Researcher: The target is the NIF system FeS cluster assembly NifU C-terminal domain-containing protein from Pseudonocardiaceae.

Target sequence: MTEAPSRTRLTGMSSLEELLRQTEERIAAVEQLEQPARDTVFDLLDDIDTLHRFALGTLTQGIDRDVLDELRTTEPAVAWLLDAYGIGVDQHAAAEEALEQVLPYVHSHGGDVEVLEAADGVVRVRMSGTCSGCTASAVTLTESIETALREHVPGFSHVEAEEEPDAQPHPPPGPVPVRIERVPPS

Starting nanobody, numbered sequentially: QVQLQESGGGLVQPGGSLRLSCAASGLTFRIIDMGWFRQAPGKEREFVAMIGYDSPGTDYADSVKGRFTISRDNGKNTVYLQMDSLKPEDTAVYYCAALRGFPLLRRRASGVASWGQGTQVTVSS

Predicted starting complex, target first:
Amino acid sequence: MTEAPSRTRLTGMSSLEELLRQTEERIAAVEQLEQPARDTVFDLLDDIDTLHRFALGTLTQGIDRDVLDELRTTEPAVAWLLDAYGIGVDQHAAAEEALEQVLPYVHSHGGDVEVLEAADGVVRVRMSGTCSGCTASAVTLTESIETALREHVPGFSHVEAEEEPDAQPHPPPGPVPVRIERVPPS
Amino acid sequence: QVQLQESGGGLVQPGGSLRLSCAASGLTFRIIDMGWFRQAPGKEREFVAMIGYDSPGTDYADSVKGRFTISRDNGKNTVYLQMDSLKPEDTAVYYCAALRGFPLLRRRASGVASWGQGTQVTVSS
Repeated sequence: MTEAPSRTRLTGMSSLEELLRQTEERIAAVEQLEQPARDTVFDLLDDIDTLHRFALGTLTQGIDRDVLDELRTTEPAVAWLLDAYGIGVDQHAAAEEALEQVLPYVHSHGGDVEVLEAADGVVRVRMSGTCSGCTASAVTLTESIETALREHVPGFSHVEAEEEPDAQPHPPPGPVPVRIERVPPS
Repeated sequence: QVQLQESGGGLVQPGGSLRLSCAASGLTFRIIDMGWFRQAPGKEREFVAMIGYDSPGTDYADSVKGRFTISRDNGKNTVYLQMDSLKPEDTAVYYCAALRGFPLLRRRASGVASWGQGTQVTVSS
């Protein structure tokens, strides 16, 4: 026996993706309407959005961040909704998650990277090992890091790299710094 | 009614920089996000960048990522577009836009509730 569809539940990412795709098709159809019908429909959508935005803002202010983070990771529709309304956006956490996906590649080339700060679309990182300095490997690592950040950090603009402070020892022989060895203070 | 006034367009050489400004009045809860679209000769208006009111949430078209930076001064109700490393392909009329809030209309011209008058940017030798 097949289960009946639930009106209160989406059953995974593929169901969400299909609903979003269908919604985009209907938006495109509304764009083909003559005025004033076209703007009437979009004004209605704005009204519905405004009602939900106020309610979501109030509800999420009362919810523990750990609970929101768990729901974001386990419920695709919740993740979509929170992202769509900019609720709980943490560029620093997103940058750390993005870098975790490239860390095996960075480590395999003798480098390391950590997030220092992420705000206003700018992600500041500290690079060490072969990813610090002007080498072909360091350039490739920097490009891989920037690509991951651009793909995963909401509102990403660019990455700024810092090298280790002058007062600290450099890594053992082998790595060539990506930048000049002088590192600005943090 | 939302009113938008752009400035800062002009002629610049390839590789150069330009900064656009757009002063806004009459923003509301429904229409508070701001953005930029552009229209090259013979083409449709296309999304360039957008920025939210209270959040560092920005979004960029792929063709301008890493070269353009949108920013906002809420105290002056002004949005800026810093354009670096300009290319001849960036030549267009740039329109400031006040955006509808519905998320699935983002990046769409139909998601624009009000347009500025446009300012010409020309990138050529």

Modeller: All structures here, and all verdicts on whether binding rises, falls or holds, are computed rather than measured.

Researcher: What happens with F102Y and R106N in the binder's CDR3?

Modeller: The variant ranks far lower, with no reliable pose. In the baseline, our best design so far, Phe102 rests against the target's Leu45 and Asp49, and Arg106 hydrogen-bonds to the target's Ala84 backbone. Removing Arg106's charge near the target's Arg53 might seem helpful, but a shorter side chain may lose that bond, and tyrosine's hydroxyl may not fit.

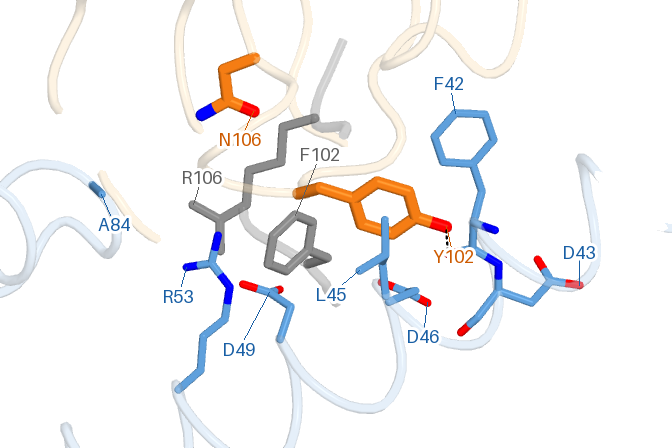
F102Y and R106N near the target's Leu45, Asp49 and Ala84, with old side chains gray, new ones orange and target residues blue. In every panel, a dashed line is a polar contact in that particular model; the text counts only contacts that most of the models share.

Researcher: And L104F, R108H and S110H, also in CDR3?

Modeller: Predicted affinity decreases sharply, and no dependable pose emerges. Baseline Arg108 forms salt bridges with the target's Glu24 and Glu31, while Ser110 hydrogen-bonds to Glu31. Histidine, mostly uncharged, probably serves this acidic patch poorly, though L104F isn't assessed separately.

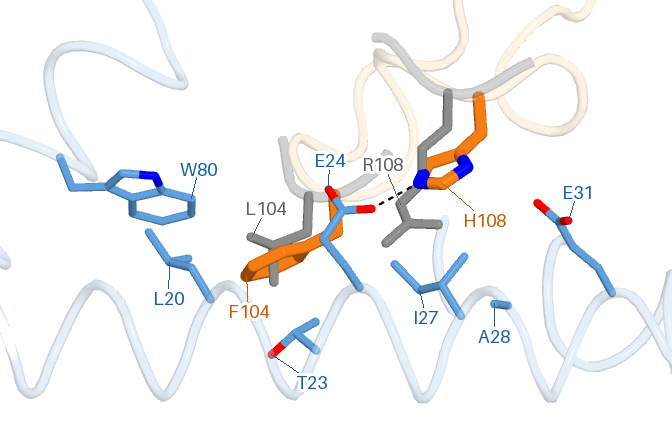
L104F and R108H beside the target's Glu24, Ile27, Glu31 and Trp80.

Researcher: What about L104F with I32K in CDR1 and P56A in CDR2?

Modeller: This ranks lower, and the pose shifts. Phe104 keeps leucine's contacts with the target's Thr23, Ile27 and Trp80, adding Leu20 and Glu24. Ala56 gains a backbone hydrogen bond to the target's Gly155, and Lys32 makes no lasting contact. These contacts don't explain the decline.

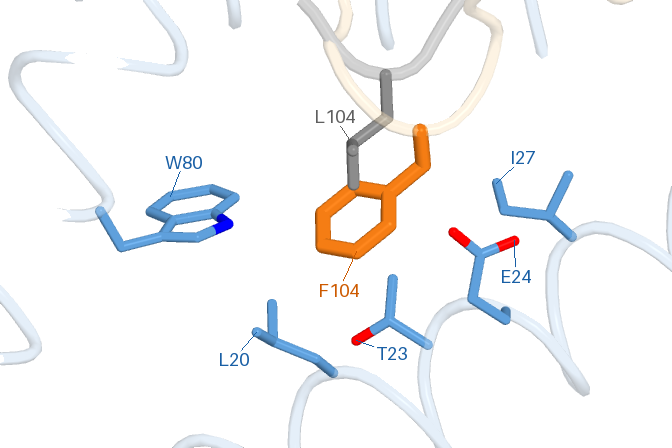
L104F among the target's Leu20, Thr23, Glu24, Ile27 and Trp80.

Researcher: F102Q with R108F?

Modeller: The pair is predicted to destabilize the complex severely, leaving the pose uncertain. It puts a polar group where Phe102 meets the target's Leu45, and an uncharged ring where Arg108 pairs with glutamates. Either mismatch could be responsible.

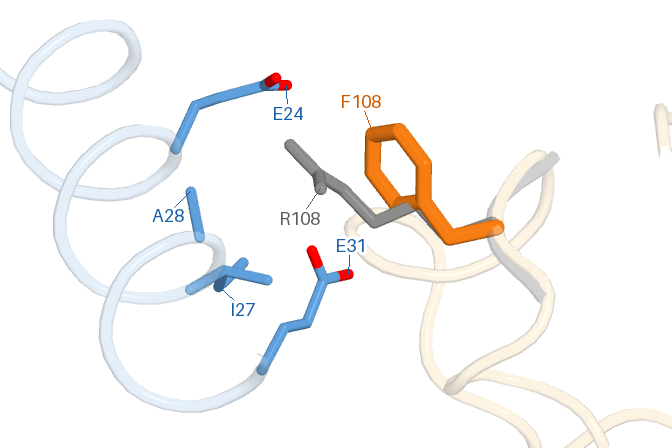
R108F, laid onto the baseline pose, near the target's Glu24, Ile27 and Glu31.

Researcher: How does P56F fare with L104F?

Modeller: Predicted affinity increases, and this becomes the baseline. Pro56 only grazed the target, whereas Phe56 lies against its Arg53, Tyr85 and Ile87. Phe104 again reaches the target's Leu20 and Glu24. As the pose shifts, the binder's Tyr53 meets the target's Arg53, and binder Gly101 loses its hydrogen bond there. The rings plausibly bury more surface, but neither is isolated.

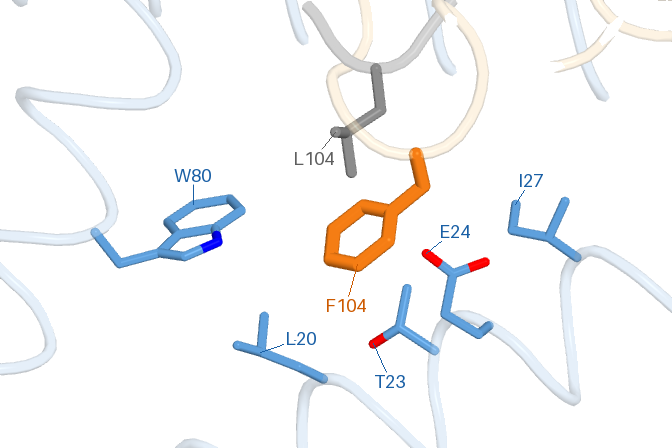
L104F with the target's Leu20, Thr23, Glu24, Ile27 and Trp80.

Researcher: From there, R100K and F104R?

Modeller: The variant ranks far lower and has no trustworthy pose. CDR3's Arg100 pairs with the target's Asp39 and Asp43 and leans on Phe42, and lysine keeps the charge without the flat guanidinium group. Arg104 brings charge into a largely hydrophobic patch, which is probably costly.

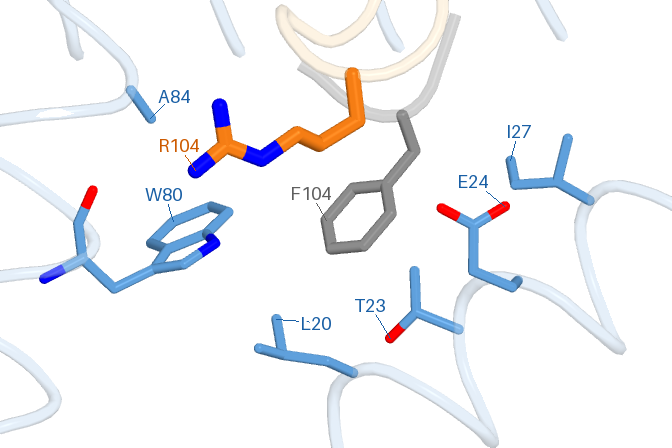
F104R, laid onto the baseline pose, near the target's Leu20, Ile27 and Trp80.

Researcher: R100M, R108Q and S110P?

Modeller: Predicted affinity decreases steeply, with no convincing placement. Both arginines lose the charge that complements the target's acidic helices, and proline lacks the hydroxyl Ser110 can offer the target's Glu31. The losses probably compound.

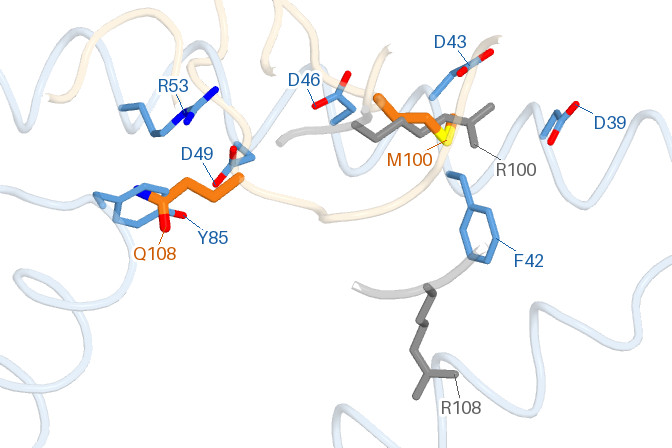
R108Q and R100M, laid onto the baseline pose, with the target's Asp39, Phe42, Asp43 and Asp46.

Researcher: What do F56Y and the CDR3 replacement G111L do?

Modeller: They are predicted to destabilize the complex greatly, and the pose is unresolved. Tyrosine adds a hydroxyl where Phe56 meets the target's Arg53, Tyr85 and Ile87. Gly111 only brushes the target's Phe42, so leucine might crowd that spot or restrict the loop.

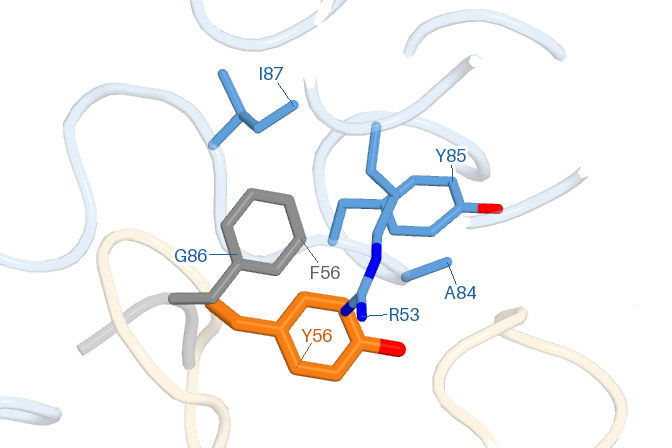
F56Y, laid onto the baseline pose, beside the target's Arg53, Tyr85 and Ile87.

Researcher: R100K, F102I and R108P?

Modeller: This ranks far lower, without a credible pose. Proline cannot make Arg108's salt bridges and may distort CDR3. Branched isoleucine may fit the target's Leu45 less well than a flat ring, and lysine's own effect remains unknown.

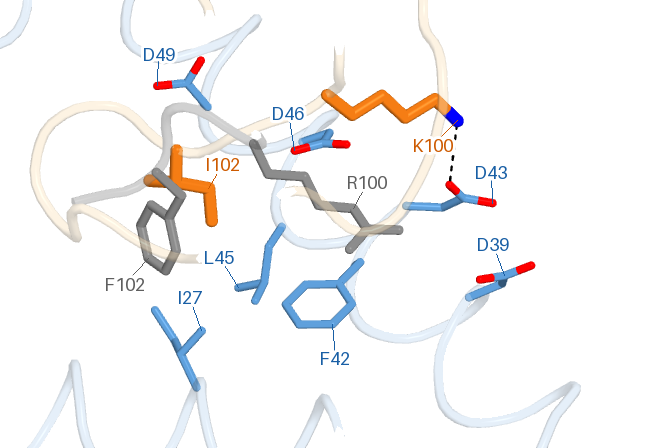
R100K and F102I near the target's Asp39, Phe42, Asp43 and Leu45.

Researcher: And F102N with S110Q?

Modeller: Predicted affinity decreases greatly, and no firm pose is found. Small, polar asparagine probably covers the target's Leu45 poorly. Glutamine can hydrogen-bond, but may be too long to take Ser110's place beside the target's Glu31.

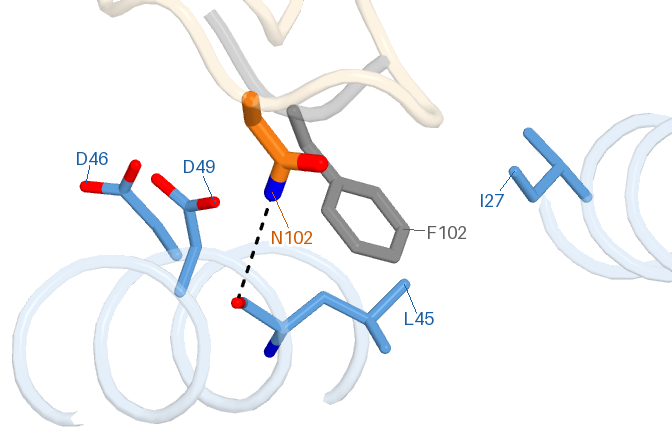
F102N beside the target's Leu45, Asp46 and Asp49.

Researcher: What about D33Y in CDR1, with S55G and F56A in CDR2?

Modeller: The variant ranks lower. Asp33's salt bridge to the target's Arg53 gives way to a glancing tyrosine contact, Ala56 loses the ring's packing, and Gly55 hardly reaches the target. In the shifted pose, binder Tyr53 also leaves the target's Arg53. New polar contacts from the binder's Arg30 and Gly101 apparently don't compensate.

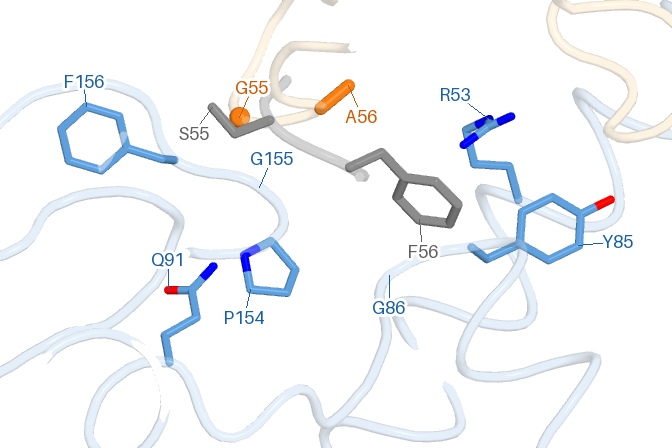
F56A and S55G near the target's Arg53, Tyr85 and Gly155.

Researcher: F102L and S110R?

Modeller: They are predicted to destabilize the complex. Leu102 still touches the target's Leu45 but loses the packing and backbone hydrogen bond with Asp49. Arg110 gains a salt bridge to the target's Glu31, while binder Arg108 slips off the target's Ile27. Lost packing may outweigh the added charge pairing.

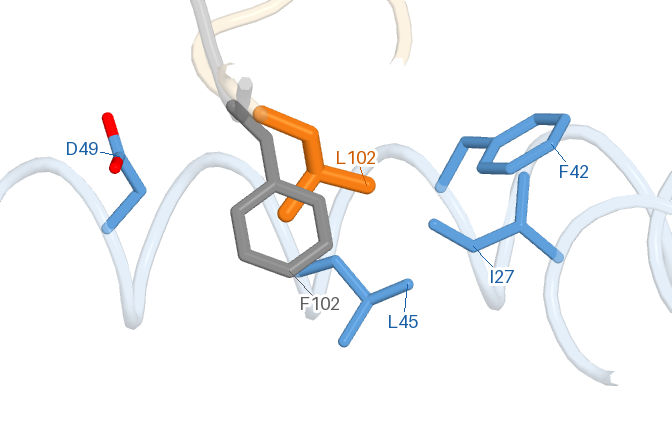
F102L beside the target's Leu45 and Asp49.

Researcher: How about I32L, G57V and A113Y, one in each CDR?

Modeller: These are predicted to stabilize the complex, and all enter the baseline. Val57 packs against the target's Tyr85, where glycine made no stable contact. The pose shifts: binder Phe56 moves from the target's Arg53 and Tyr85 to Pro154 and Gly155, and binder Ser55 forms a backbone hydrogen bond with that glycine. Leu32 and Tyr113 make no persistent contact, so valine is a plausible but unproven contributor.

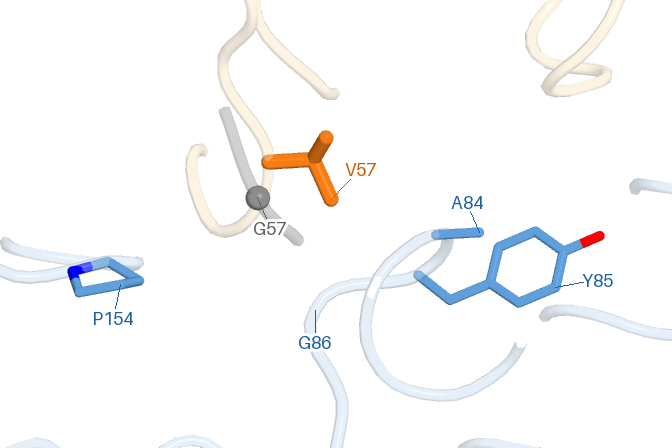
G57V near the target's Ala84, Tyr85, Gly86 and Pro154.

Researcher: D33Y and F56A on this baseline?

Modeller: Predicted affinity is essentially unchanged, so the baseline stays. Tyr33 replaces the salt bridge with a hydrogen bond and packing against the target's Arg53. With another pose shift, Ala56 touches the target's Gly86 and Val89 but gives up Gln91, Pro154 and Gly155. Gains and losses may cancel.

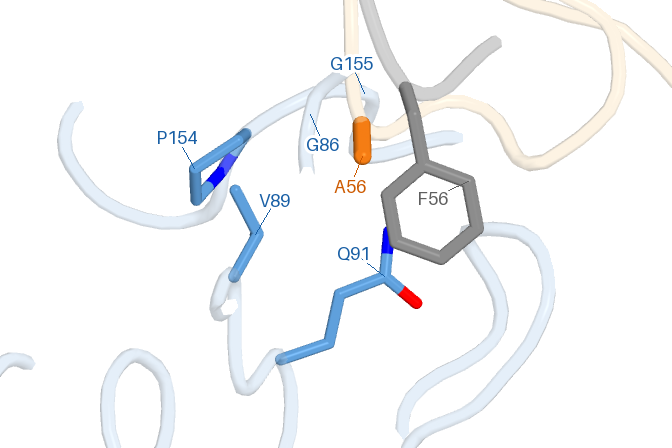
F56A among the target's Gly86, Val89, Gln91, Pro154 and Gly155.

Researcher: G52A in CDR2, with F104L?

Modeller: The variant ranks about level and isn't kept. Position 52 makes no consistent contact either way. Leu104 retains the target's Leu20, Thr23 and Trp80, exchanging Glu24 for Ile27, so either hydrophobic side chain seems workable here.

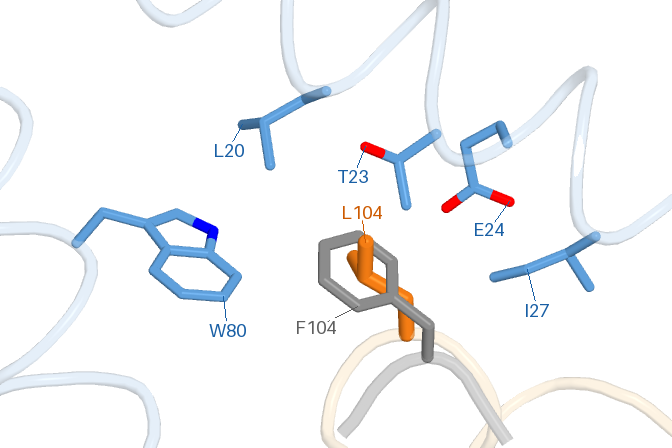
F104L among the target's Leu20, Thr23, Glu24, Ile27 and Trp80.

Researcher: S55G with L99I in CDR3?

Modeller: This ranks higher and becomes the baseline. Gly55 preserves the backbone hydrogen bond to the target's Gly155, position 99 still has no regular target contact, and binder Pro103 loses contact with the target's Ala84. The contacts don't account for the gain, though loop shape might.

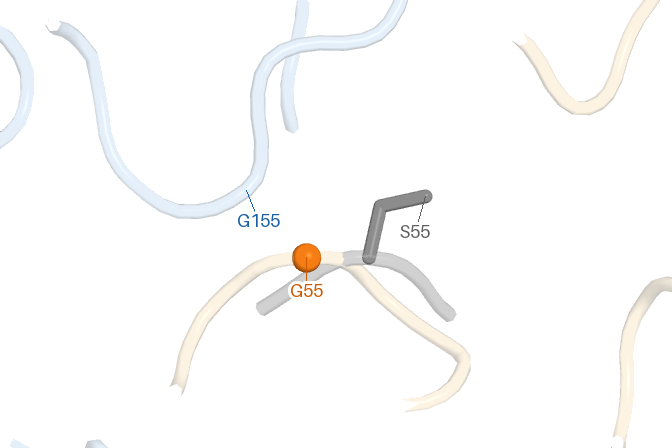
S55G beside the target's Gly155.

Researcher: V57L with F104L?

Modeller: Predicted affinity decreases. Leu57 keeps the target's Tyr85 and adds Arg53, but Leu104 loses Trp80. The binder's Phe102 also loses a backbone hydrogen bond to the target's Asp46, and Arg108 its packing on Glu31. Since F104L was tolerated earlier, the cause may be Leu57 or the changed context.

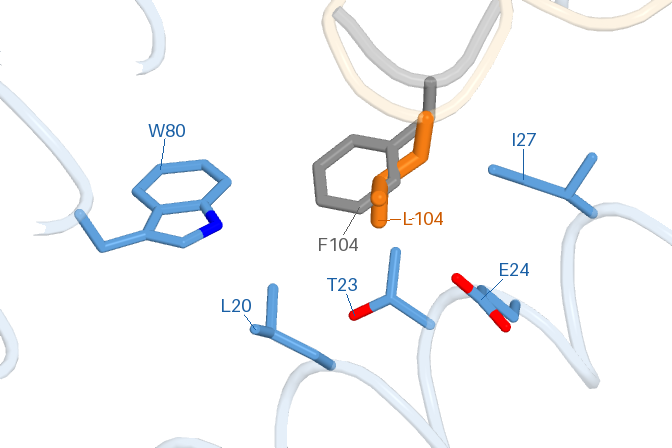
F104L with the target's Leu20, Thr23, Glu24, Ile27 and Trp80.

Researcher: V57K, F104K and R106T?

Modeller: The variant ranks far lower, with no reliable pose. Lysines replace hydrophobic side chains facing the target's Tyr85 and Trp80, probably at a desolvation cost. Threonine may also be too short for Arg106's bond to the target's Ala84.

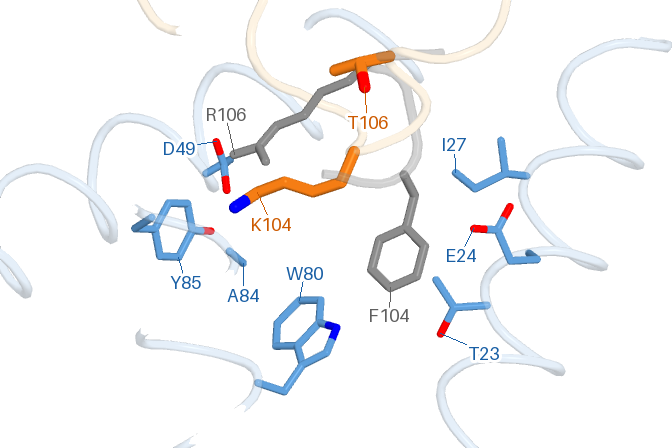
F104K and R106T, laid onto the baseline pose, near the target's Ile27, Trp80 and Ala84.

Researcher: Which design is best overall?

Modeller: The one carrying I32L, S55G, P56F, G57V, L99I, L104F and A113Y. It ranks far higher than the start, with a confidently predicted interface.

Its sequence is: QVQLQESGGGLVQPGGSLRLSCAASGLTFRILDMGWFRQAPGKEREFVAMIGYDGFVTDYADSVKGRFTISRDNGKNTVYLQMDSLKPEDTAVYYCAAIRGFPFLRRRASGVYSWGQGTQVTVSS

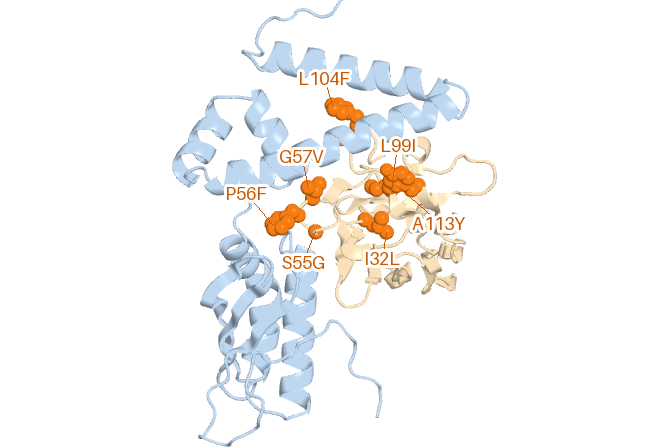
The final complex, with the target pale blue, the binder pale orange and side chains that differ from the start as orange spheres.

Researcher: What does this target want from a binder?

Modeller: The predictions favor a CDR3 with a hydrophobic core and charged flanks. Phe102, Pro103, Phe104 and Leu105 cover the target's Leu45, Tyr85, Trp80, Ile27 and Phe42. Arg100 pairs with the target's Asp43, Arg108 with Glu24 and Glu31, and small Ser110 bonds to Glu31. Arg106 holds the target's Ala84 backbone, and Tyr113 now bonds to its Asp46.

Outside CDR3, they favor Gly55 and Phe56 at the target's Pro154–Gly155 loop, though alanine at 56 can be tolerated, and compact, hydrophobic Val57 on the target's Tyr85. Asp33 pairs with the target's Arg53, and the framework adds salt bridges to its Arg150, Glu151 and Glu181.

They disfavor charge at binder position 104, replacing Phe102 or Ser110, and giving up arginine at 100, 106 or 108. Every replacement came with others, so these preferences remain inferences from combinations.